# Side-chain swaps in a minibinder against a PTS EIIA type-2 domain protein

The target was a PTS EIIA type-2 domain-containing protein from Coriobacteriales.

Target sequence: MGDFVKADDVFVNEHATSREEVLRFISEQAQAKGISNNADATYEAFMAREGMGETGMTDGFAVPHAKDASIVNAGVIVFKNDTTLDWPSFDEKPVDVAIALLVPDGEAGTTHIQLLSKTAVLLMKDEFKALVHGTDDKQKIADAINAGIEA

Starting binder sequence: EGRILRAFEEIVRGEVDDADEFLRRLERLIERLEREVRNDEERKQVAFIKFMYSAALYAKGDIEGFARTFREQLAALLQ

In silico complex, binder last:
């Protein structure tokens, strides 16, 4: 089983109060982990993408994503909040899980297109969504994502 | 798992190395599936694939294509 997403990239039982707080936290973690070299720039890139339209999908899941020069490695960070948040979404329902995709500016696009596409396949599966909502075990969540990415 | 998911999975599993070819295959899939949609669940699944297609255009750096795709298809997704 692959390890593209590590348990340390998954955050559960968090207490954020807004989408902005979530994206700020994710950007800071990205810098701490070496995915980004500038948390403020990464946060602004997330917010710029949010301004282009919804990233909230269905059933409480959002896929915020950013492509920026500050992002030096492709990465995935999972954020599961203890309450739902007001997050612009296709089904107009609140969000409690964000699966954030961080995309380097200089890549050809194939790697992050595959990452986005495989993440979308997972989010179409009711079993995956139920697993993420039903557990606070970071390793289980990471394993499920890695299994889908490697498939 | 439904037929929409299986069709999408087949394209994704192909792991095409050319981003333009991958996006072209997704576009063809979307066009076919829109003609074949049978119920609201399938409409939601096609909407999800369209969202990912727009996100792929964003990831490729095609911001104009992203904006056109996202705005043109959003209203159809919410019906």
């Amino acid at each position: 089983m692959g390890d593209f997403v590590k348990a340390d990239d998954v955050f559960v039982n968090e207490h954020a109060t807004s989408r902005e707080e979530v994206l700020r936290f994710i950007s800071e973690q990205a810098q701490a982990k070496g995915i980004s070299n500038n948390a403020d720039a990464t946060y602004e890139a997330f917010m710029a993408r949010e301004g282009m339209g919804e990233t909230g999908m269905t059933d409480g899941f959002a896929v915020p994503h950013a492509k920026d020069a500050s992002i030096v490695n492709a990465g995935v960070i999972v954020f599961k909040n203890d309450t739902t948040l007001d997050w612009p979404s296709f089904d107009e329902k609140p969000v409690d899980v964000a699966i954030a995709l961080l995309v380097p500016d200089g890549e050809a696009g194939t790697t992050h297109i595959q990452l986005l596409s495989k993440t979308a396949v997972l989010l179409m599966k009711d079993e995956f969504k139920a697993l993420v909502h039903g557990t606070d075990d970071k390793q289980k969540i990471a394993d499920a994502i890695n299994a889908g990415i490697e498939a | 798992e439904g037929r929409i998911l299986r069709a999408f999975e087949e394209i994704v599993r192909g792991e095409v190395d050319d981003a333009d070819e991958f996006l072209r295959r997704l576009e063809r899939l979307i066009e076919r599936l829109e003609r074949e949609v049978r119920n609201d669940e399938e409409r939601k699944q096609v909407a999800f694939i369209k969202f990912m297609y727009s996100a792929a255009l964003y990831a490729k750096g095609d911001i104009e294509g992203f904006a056109r795709t996202f705005r043109e298809q959003l209203a159809a997704l919410l019906q």

Every structure and outcome described here came from a computational prediction of the interface, and none was measured in a laboratory.

## 1. Phenylalanine 70 to tryptophan

Swapping phenylalanine 70 to tryptophan, in the binder's fourth helix, left the candidate about level with the starting design, which remained the reference (the best design so far). Phe70 had rested against the target's Gly53, Glu54 and Phe90. With the larger ring, the binder adopted a different pose, in which Trp70 met target Ser117 instead.

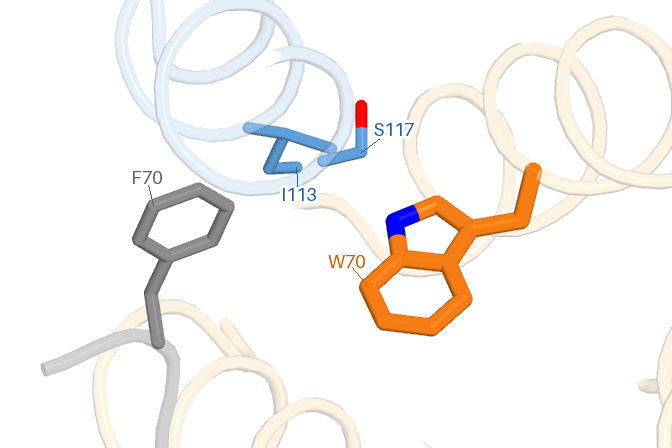
Phenylalanine 70 to tryptophan, with the old binder laid onto the new pose, the old side chain in gray, the new one in orange, and target Ile113 and Ser117 in blue. Throughout, dashed lines are the polar contacts of just the one model drawn; the discussion ignores those that don't recur across predictions.

## 2. Alanine 55 to aspartate and tyrosine 58 to tryptophan

With alanine 55 to aspartate and tyrosine 58 to tryptophan, both in the binder's third helix, the candidate outperformed the reference in silico. Asp55 kept alanine's contact with target Leu116, and its carboxylate added a salt bridge to target Arg49 and a hydrogen bond to target His65. Trp58 gave up tyrosine's hydrogen bond to the target's Lys67 backbone, but still lay against target Arg49, Met52, His65 and Lys67 and also reached His112. Elsewhere, binder Arg13 met target Ala151.

An acid and a broad ring both plausibly suited this basic, histidine-rich patch, though the comparison could not separate them. Both swaps were carried forward.

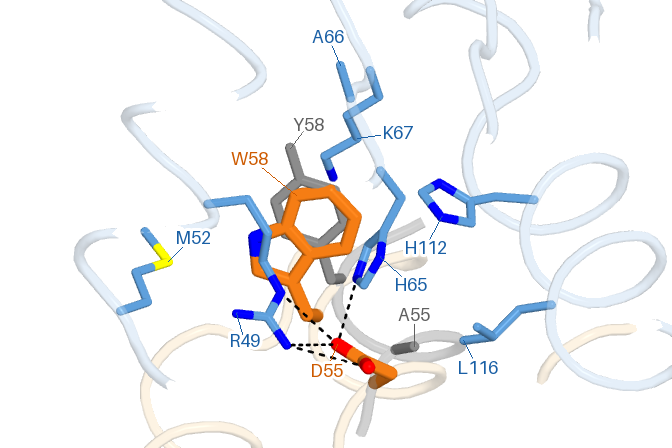
Alanine 55 to aspartate and tyrosine 58 to tryptophan, with target Arg49, Met52, His65, Lys67, His112 and Leu116.

## 3. Glutamate 9 to arginine and aspartate 55 to leucine

Combining glutamate 9 to arginine with aspartate 55 to leucine gave a candidate that ranked far lower. In the binder's first helix, Glu9 had touched target Val121 and paired with Lys125, whereas Arg9 found no lasting partner. Leu55 touched target His65 but could not reproduce aspartate's polar bonds. The pose shifted, separating binder Phe8, Val12 and Arg13 from target Ala120, Val121 and Ala151, respectively. Removing charge pairs from separate helices may have unsettled the binder, and neither swap was kept.

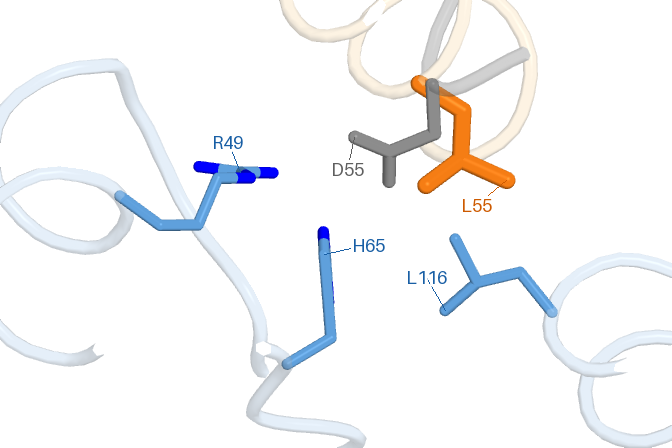
Aspartate 55 to leucine, beside target Arg49, His65 and Leu116.

## 4. Alanine 59 to lysine

Changing alanine 59 to lysine made the candidate underperform by a wide margin in silico. Ala59, in the binder's third helix, had sat against target His112 while its backbone hydrogen-bonded to target Lys67. The variant could not be placed on the target with confidence, so its contacts were unknown. A long, positive side chain was probably a poor fit in close quarters beside another lysine. Alanine stayed.

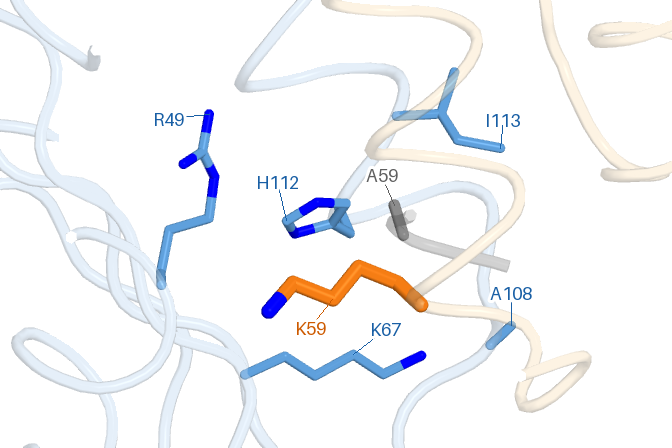
Alanine 59 to lysine, with target Arg49, Lys67, Ala108, His112 and Ile113.

## 5. Glutamate 1 to lysine and tryptophan 58 to tyrosine

The ranking hardly moved when glutamate 1 to lysine accompanied tryptophan 58 to tyrosine. At the binder's N-terminus, Lys1 removed a like-charge pairing with target Asp126 but formed no stable contact. Tyr58 covered target Arg49, Met52 and His65 without reaching Lys67 or His112, and binder Arg13 left target Ala151. Tolerance of tyrosine hinted that Asp55 had mattered more in candidate 2, although the terminal swap clouded that inference. The reference was unchanged.

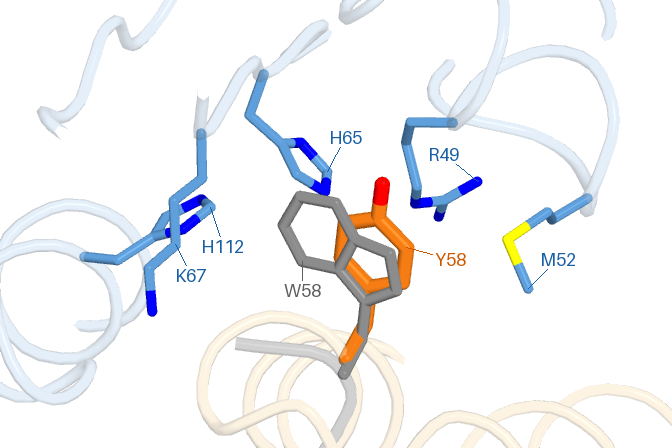
Tryptophan 58 to tyrosine, among target Arg49, Met52, His65, Lys67 and His112.

## 6. Phenylalanine 51 to valine

The candidate bearing phenylalanine 51 to valine ranked higher and became the reference. From the binder's third helix, Phe51 had contacted target Met57 and Phe90, while Val51 retained only Phe90. The contacts alone did not explain the gain. One possibility was that a compact hydrophobic group fitted where a ring had been crowded.

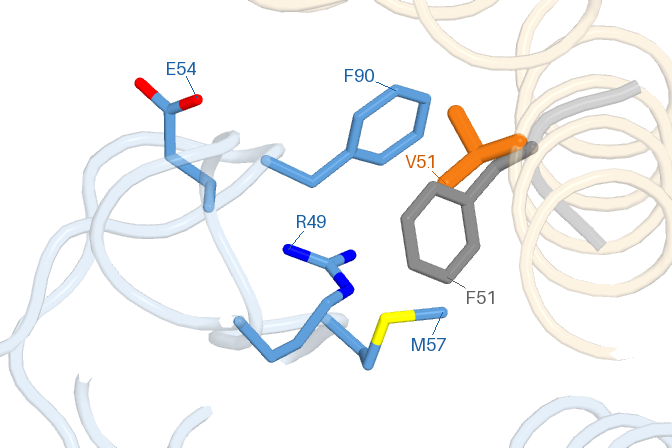
Phenylalanine 51 to valine, near target Arg49, Glu54, Met57 and Phe90.

## 7. Aspartate 55 to leucine

On its own, aspartate 55 to leucine performed on a par with the reference and was not adopted. Leu55 stayed against target Leu116 but lost the bonds to target Arg49 and His65. Binder Phe66 also parted from that arginine, while binder Val16 and Ala59 gained contact with target Ile113. Nonpolar contact may have compensated for the polar losses. This cast suspicion on Arg9, or on the combination, in candidate 3, although position 51 had changed in between.

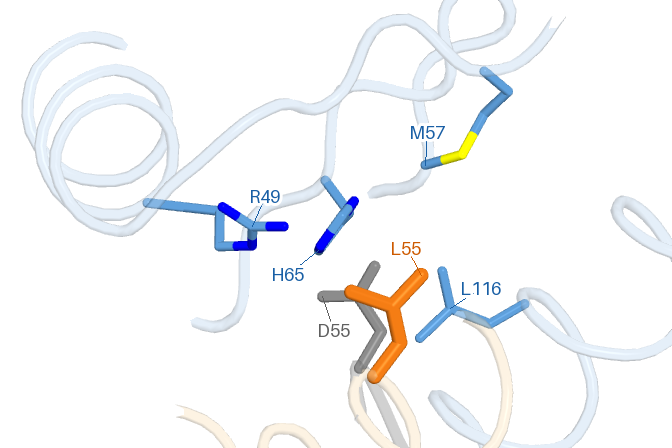
Aspartate 55 to leucine, with target Arg49, Met57, His65 and Leu116.

## 8. Glutamine 45 to valine and tryptophan 58 to leucine

Together, glutamine 45 to valine and tryptophan 58 to leucine ranked far below the reference and were dropped. Gln45, in the binder's third helix, had leaned on target Met124, which the shorter valine only grazed. Leu58 touched target Met52, whereas tryptophan in this reference had spanned target Arg49, His65, Lys67 and His112. Either loss could have contributed, as could valine's weaker preference for helices.

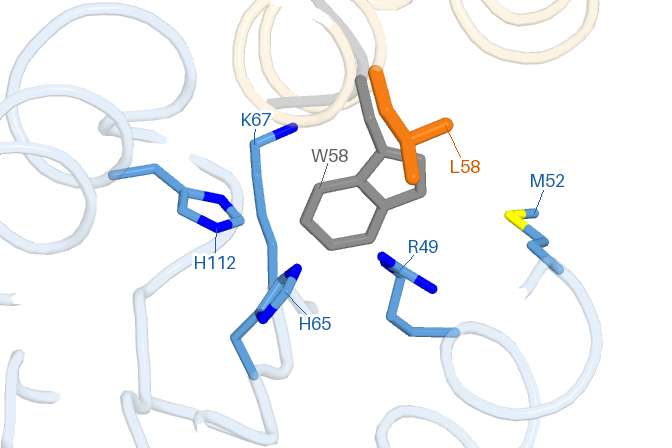
Tryptophan 58 to leucine, with target Arg49, Met52, His65, Lys67 and His112.

## 9. Lysine 60 to tryptophan

Lysine 60 to tryptophan, in the binder's third helix, made no appreciable difference to the ranking. Lys60 had only brushed target Ile113, and the indole settled against both that residue and target Gly109. Covering more surface here brought no evident benefit, so the reference kept lysine.

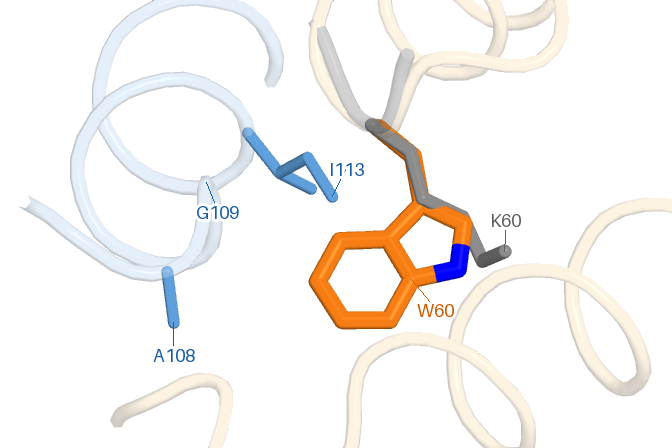
Lysine 60 to tryptophan, beside target Ala108, Gly109 and Ile113.

## 10. Glutamate 15 to tyrosine

A swap in a binder loop, glutamate 15 to tyrosine, roughly matched the reference in silico. Glu15 had made only glancing contact with target Gln114. Tyr15 lay against that residue and hydrogen-bonded to the backbone of target Thr110. Such a bond may be worth little when it merely replaces one to water. The swap was not retained.

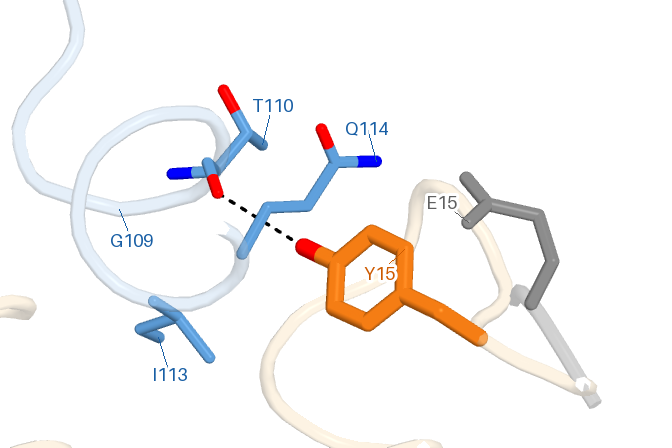
Glutamate 15 to tyrosine, near target Gly109, Thr110, Ile113 and Gln114.

## 11. Leucine 5 to isoleucine

After leucine 5 to isoleucine, in the binder's first helix, the ranking held steady and the reference stood. Leu5 had contacted target Met124 and Lys125, and its isomer kept only the methionine. A similarly sized hydrophobic group next to target Met124 appeared to be sufficient.

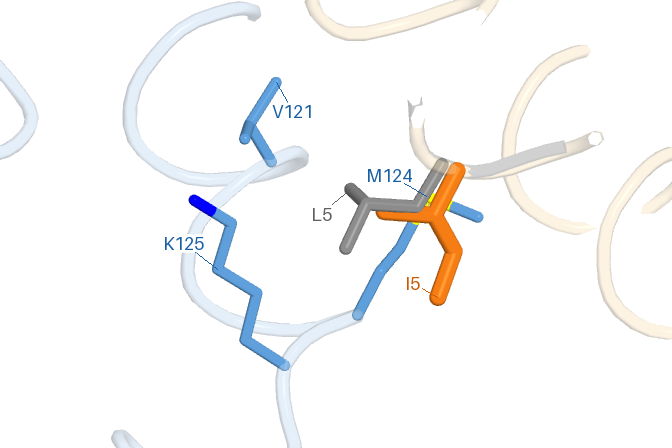
Leucine 5 to isoleucine, with target Val121, Met124 and Lys125.

## 12. Phenylalanine 8 to leucine and glutamate 9 to arginine

Phenylalanine 8 to leucine, paired with glutamate 9 to arginine, underperformed in silico. The binder's Phe8 had covered a hydrophobic stretch of target helix formed by Ala120, Val121 and Met124, of which Leu8 reached only Val121. Arg9 again lacked a steady partner, and the salt bridge to target Lys125 disappeared. Reduced coverage and reversed charge were both plausible causes, and both swaps were discarded.

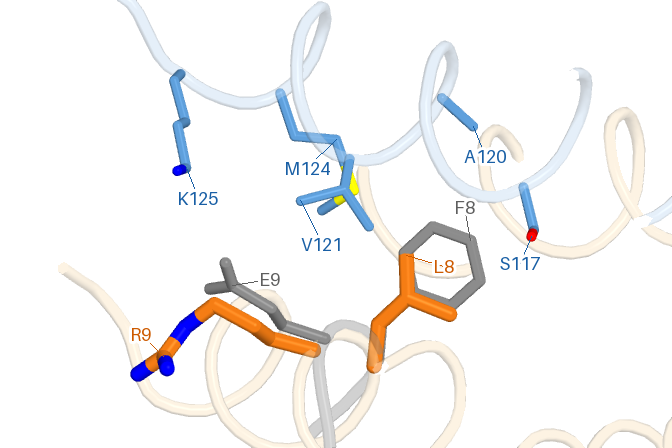
Phenylalanine 8 to leucine and glutamate 9 to arginine, with target Ala120, Val121, Met124 and Lys125.

## 13. Leucine 78 to isoleucine

Changing leucine 78 to isoleucine produced a near tie with the reference. At the end of the binder's fourth helix, Leu78 had scarcely reached target Phe90, and Ile78 rested against target Glu92 instead. A hydrocarbon side chain presumably had little to offer that acidic residue. The swap was set aside.

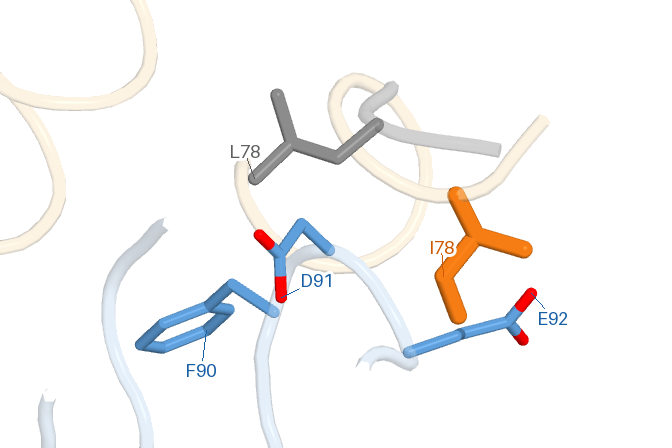
Leucine 78 to isoleucine, beside target Phe90, Asp91 and Glu92.

## 14. Phenylalanine 8 to tryptophan and phenylalanine 70 to threonine

The candidate with phenylalanine 8 to tryptophan and phenylalanine 70 to threonine ranked lower and was not kept. Trp8 preserved the old ring's contacts and added target Ser117, including a hydrogen bond to its backbone. However, binder Val12 lost target Lys118 and Val121, and the binder's own Met52 lost target Ser117. Thr70 exchanged target Gly53 and Glu54 for Phe90. The bulky indole may have displaced its neighbours, but its effect could not be separated from the threonine's.

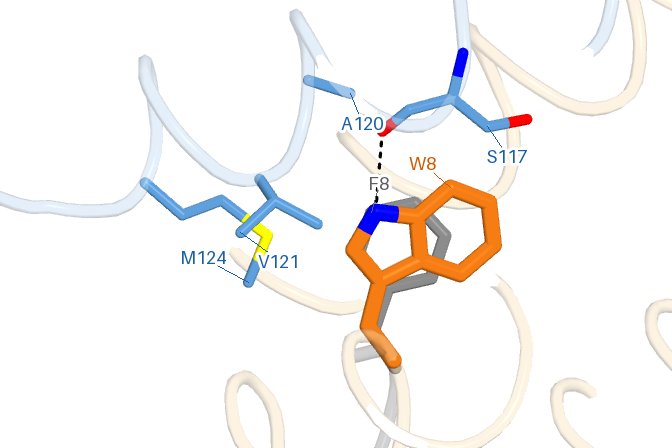
Phenylalanine 8 to tryptophan, with target Ser117, Ala120, Val121 and Met124.

## 15. Phenylalanine 8 to methionine and arginine 13 to methionine

Introducing phenylalanine 8 to methionine and arginine 13 to methionine sent the ranking far lower. Met8 held target Val121 but lost Ala120 and Met124, and binder Val12 lost target Lys118. In the binder's adjoining loop, residue 13 only skimmed target Ala151 with either side chain. The contacts pointed toward the missing ring, though removing arginine's charge might also have mattered. Neither swap went forward.

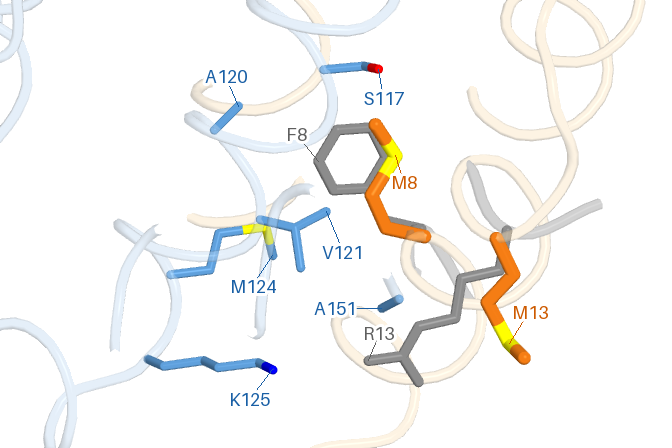
Phenylalanine 8 to methionine and arginine 13 to methionine, near target Ala120, Val121, Met124 and Ala151.

## 16. Alanine 75 to lysine

Alanine 75 to lysine was essentially neutral in silico and left the reference in place. Neither side chain at this position in the binder's fourth helix made a persistent contact with the target, which probably explained why added length and charge were tolerated.

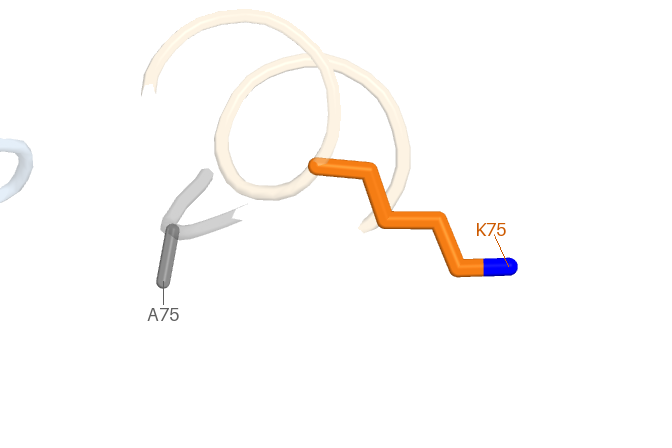
Alanine 75 to lysine, with the old binder laid onto the new pose and no target residue close enough to be drawn.

## 17. Phenylalanine 22 to leucine and tryptophan 58 to leucine

With phenylalanine 22 to leucine and tryptophan 58 to leucine, the candidate ranked alongside the reference and did not replace it. Leu22, in the binder's second helix, maintained contact with target Ile113, while Leu58 again touched only target Met52. Binder Ala19 gained contact and a backbone hydrogen bond with target Thr110, and binder Leu23 met target Ile113. These additions may have offset the lost indole. Alternatively, Val45 may have been the main liability in candidate 8.

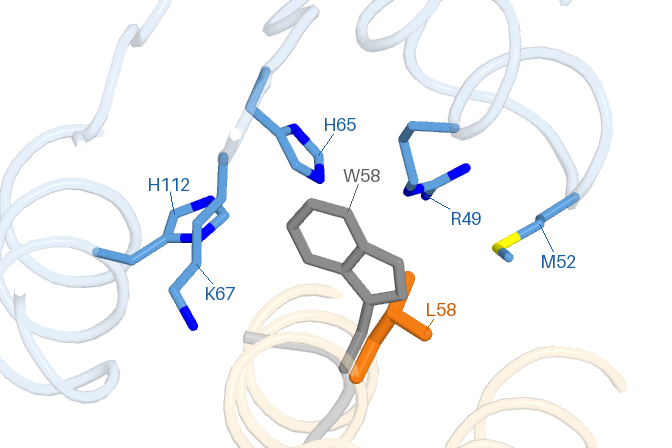
Tryptophan 58 to leucine, among target Arg49, Met52, His65, Lys67 and His112.

## 18. Alanine 19 to leucine

Swapping alanine 19 to leucine, in the binder's second helix, lowered the ranking, so alanine was retained. Ala19 had lain just within reach of target Thr110 and Ile113, and Leu19 made fuller contact with the isoleucine. That apparently suitable hydrophobic pairing did not account for the decline, though the extra bulk may have hindered a close approach.

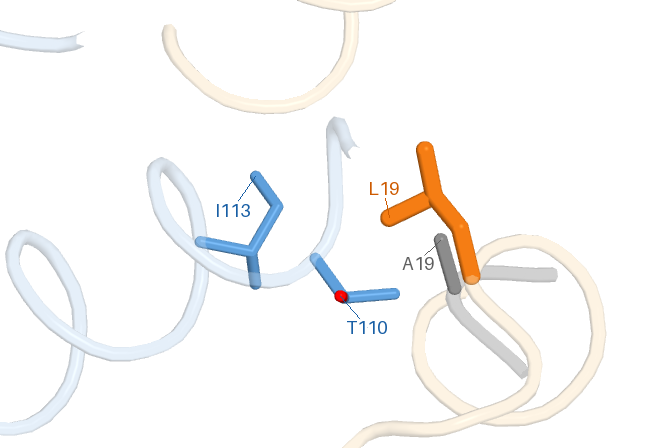
Alanine 19 to leucine, beside target Thr110 and Ile113.

## 19. Leucine 78 to arginine

Leucine 78 to arginine outperformed the reference in silico and was adopted. Where leucine had only grazed target Phe90, Arg78 lay along target Glu92, formed salt bridges with it and with target Glu54, and hydrogen-bonded to the target backbone at Ser89 and Phe90. Binder Ala56 lost contact with target Ile113. Since isoleucine had made no difference here, arginine's reach, positive charge and hydrogen-bond donors were the likely match for these acidic loops.

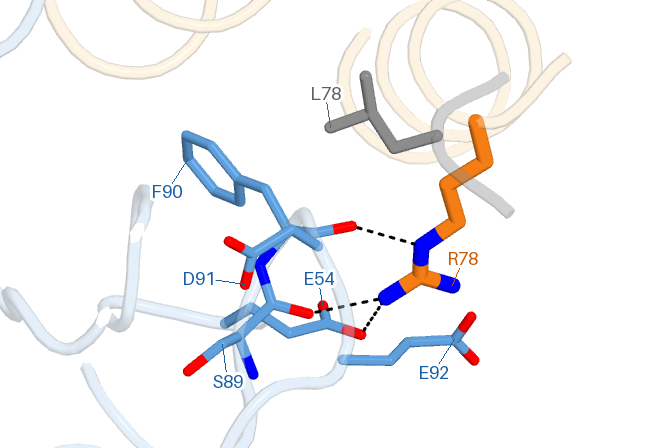
Leucine 78 to arginine, with target Glu54, Ser89, Phe90, Asp91 and Glu92.

## The final design

Candidate 19 was the best overall. It carried alanine 55 to aspartate, tyrosine 58 to tryptophan, phenylalanine 51 to valine and leucine 78 to arginine, ranked far higher than the start, and had a confidently predicted interface.

Final binder sequence: EGRILRAFEEIVRGEVDDADEFLRRLERLIERLEREVRNDEERKQVAFIKVMYSDALWAKGDIEGFARTFREQLAALRQ

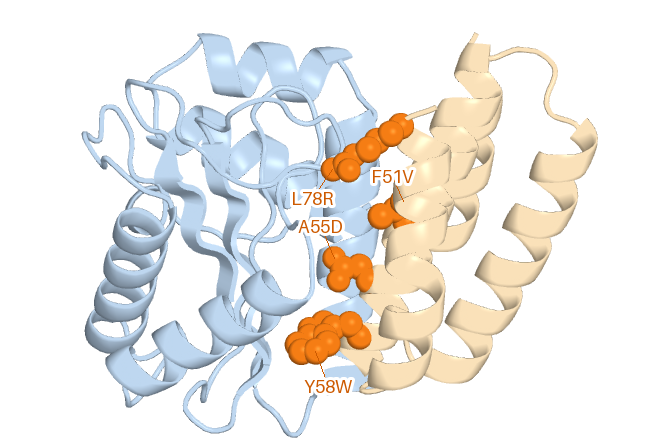
The whole final complex, with the target in pale blue, the binder in pale orange and the side chains that differ from the start as orange spheres.

## What the predictions favored against this target

The predictions favored hydrophobic coverage flanked by complementary charges. Binder Leu5, Phe8, Val12, Phe22, Phe48 and Met52 covered the target helix between Ile113 and Met124, with binder Gln45 alongside. Around target Phe90, a compact valine was preferred to phenylalanine at binder position 51, accompanied by binder Phe70, Leu74 and Leu77.

Among the charges, binder Arg78 had the clearest support, facing target Glu54 and Glu92. Binder Glu9 paired with target Lys125. Binder Asp55 and Trp58 together suited the patch around target Arg49 and His65, although leucine at 55 was tolerated, as were tyrosine or leucine at 58 in certain combinations.

On the binder, the predictions argued against lysine at 59 and leucine at 19, where alanine fared better. Replacing Phe8, reversing the charge of Glu9 and shortening Gln45 to valine also appeared unfavorable, though each was seen only alongside another swap. Extra contacts from large rings at 15 and 60 brought no computed advantage, suggesting that a side chain's fit and charge mattered more than simply touching more of the target.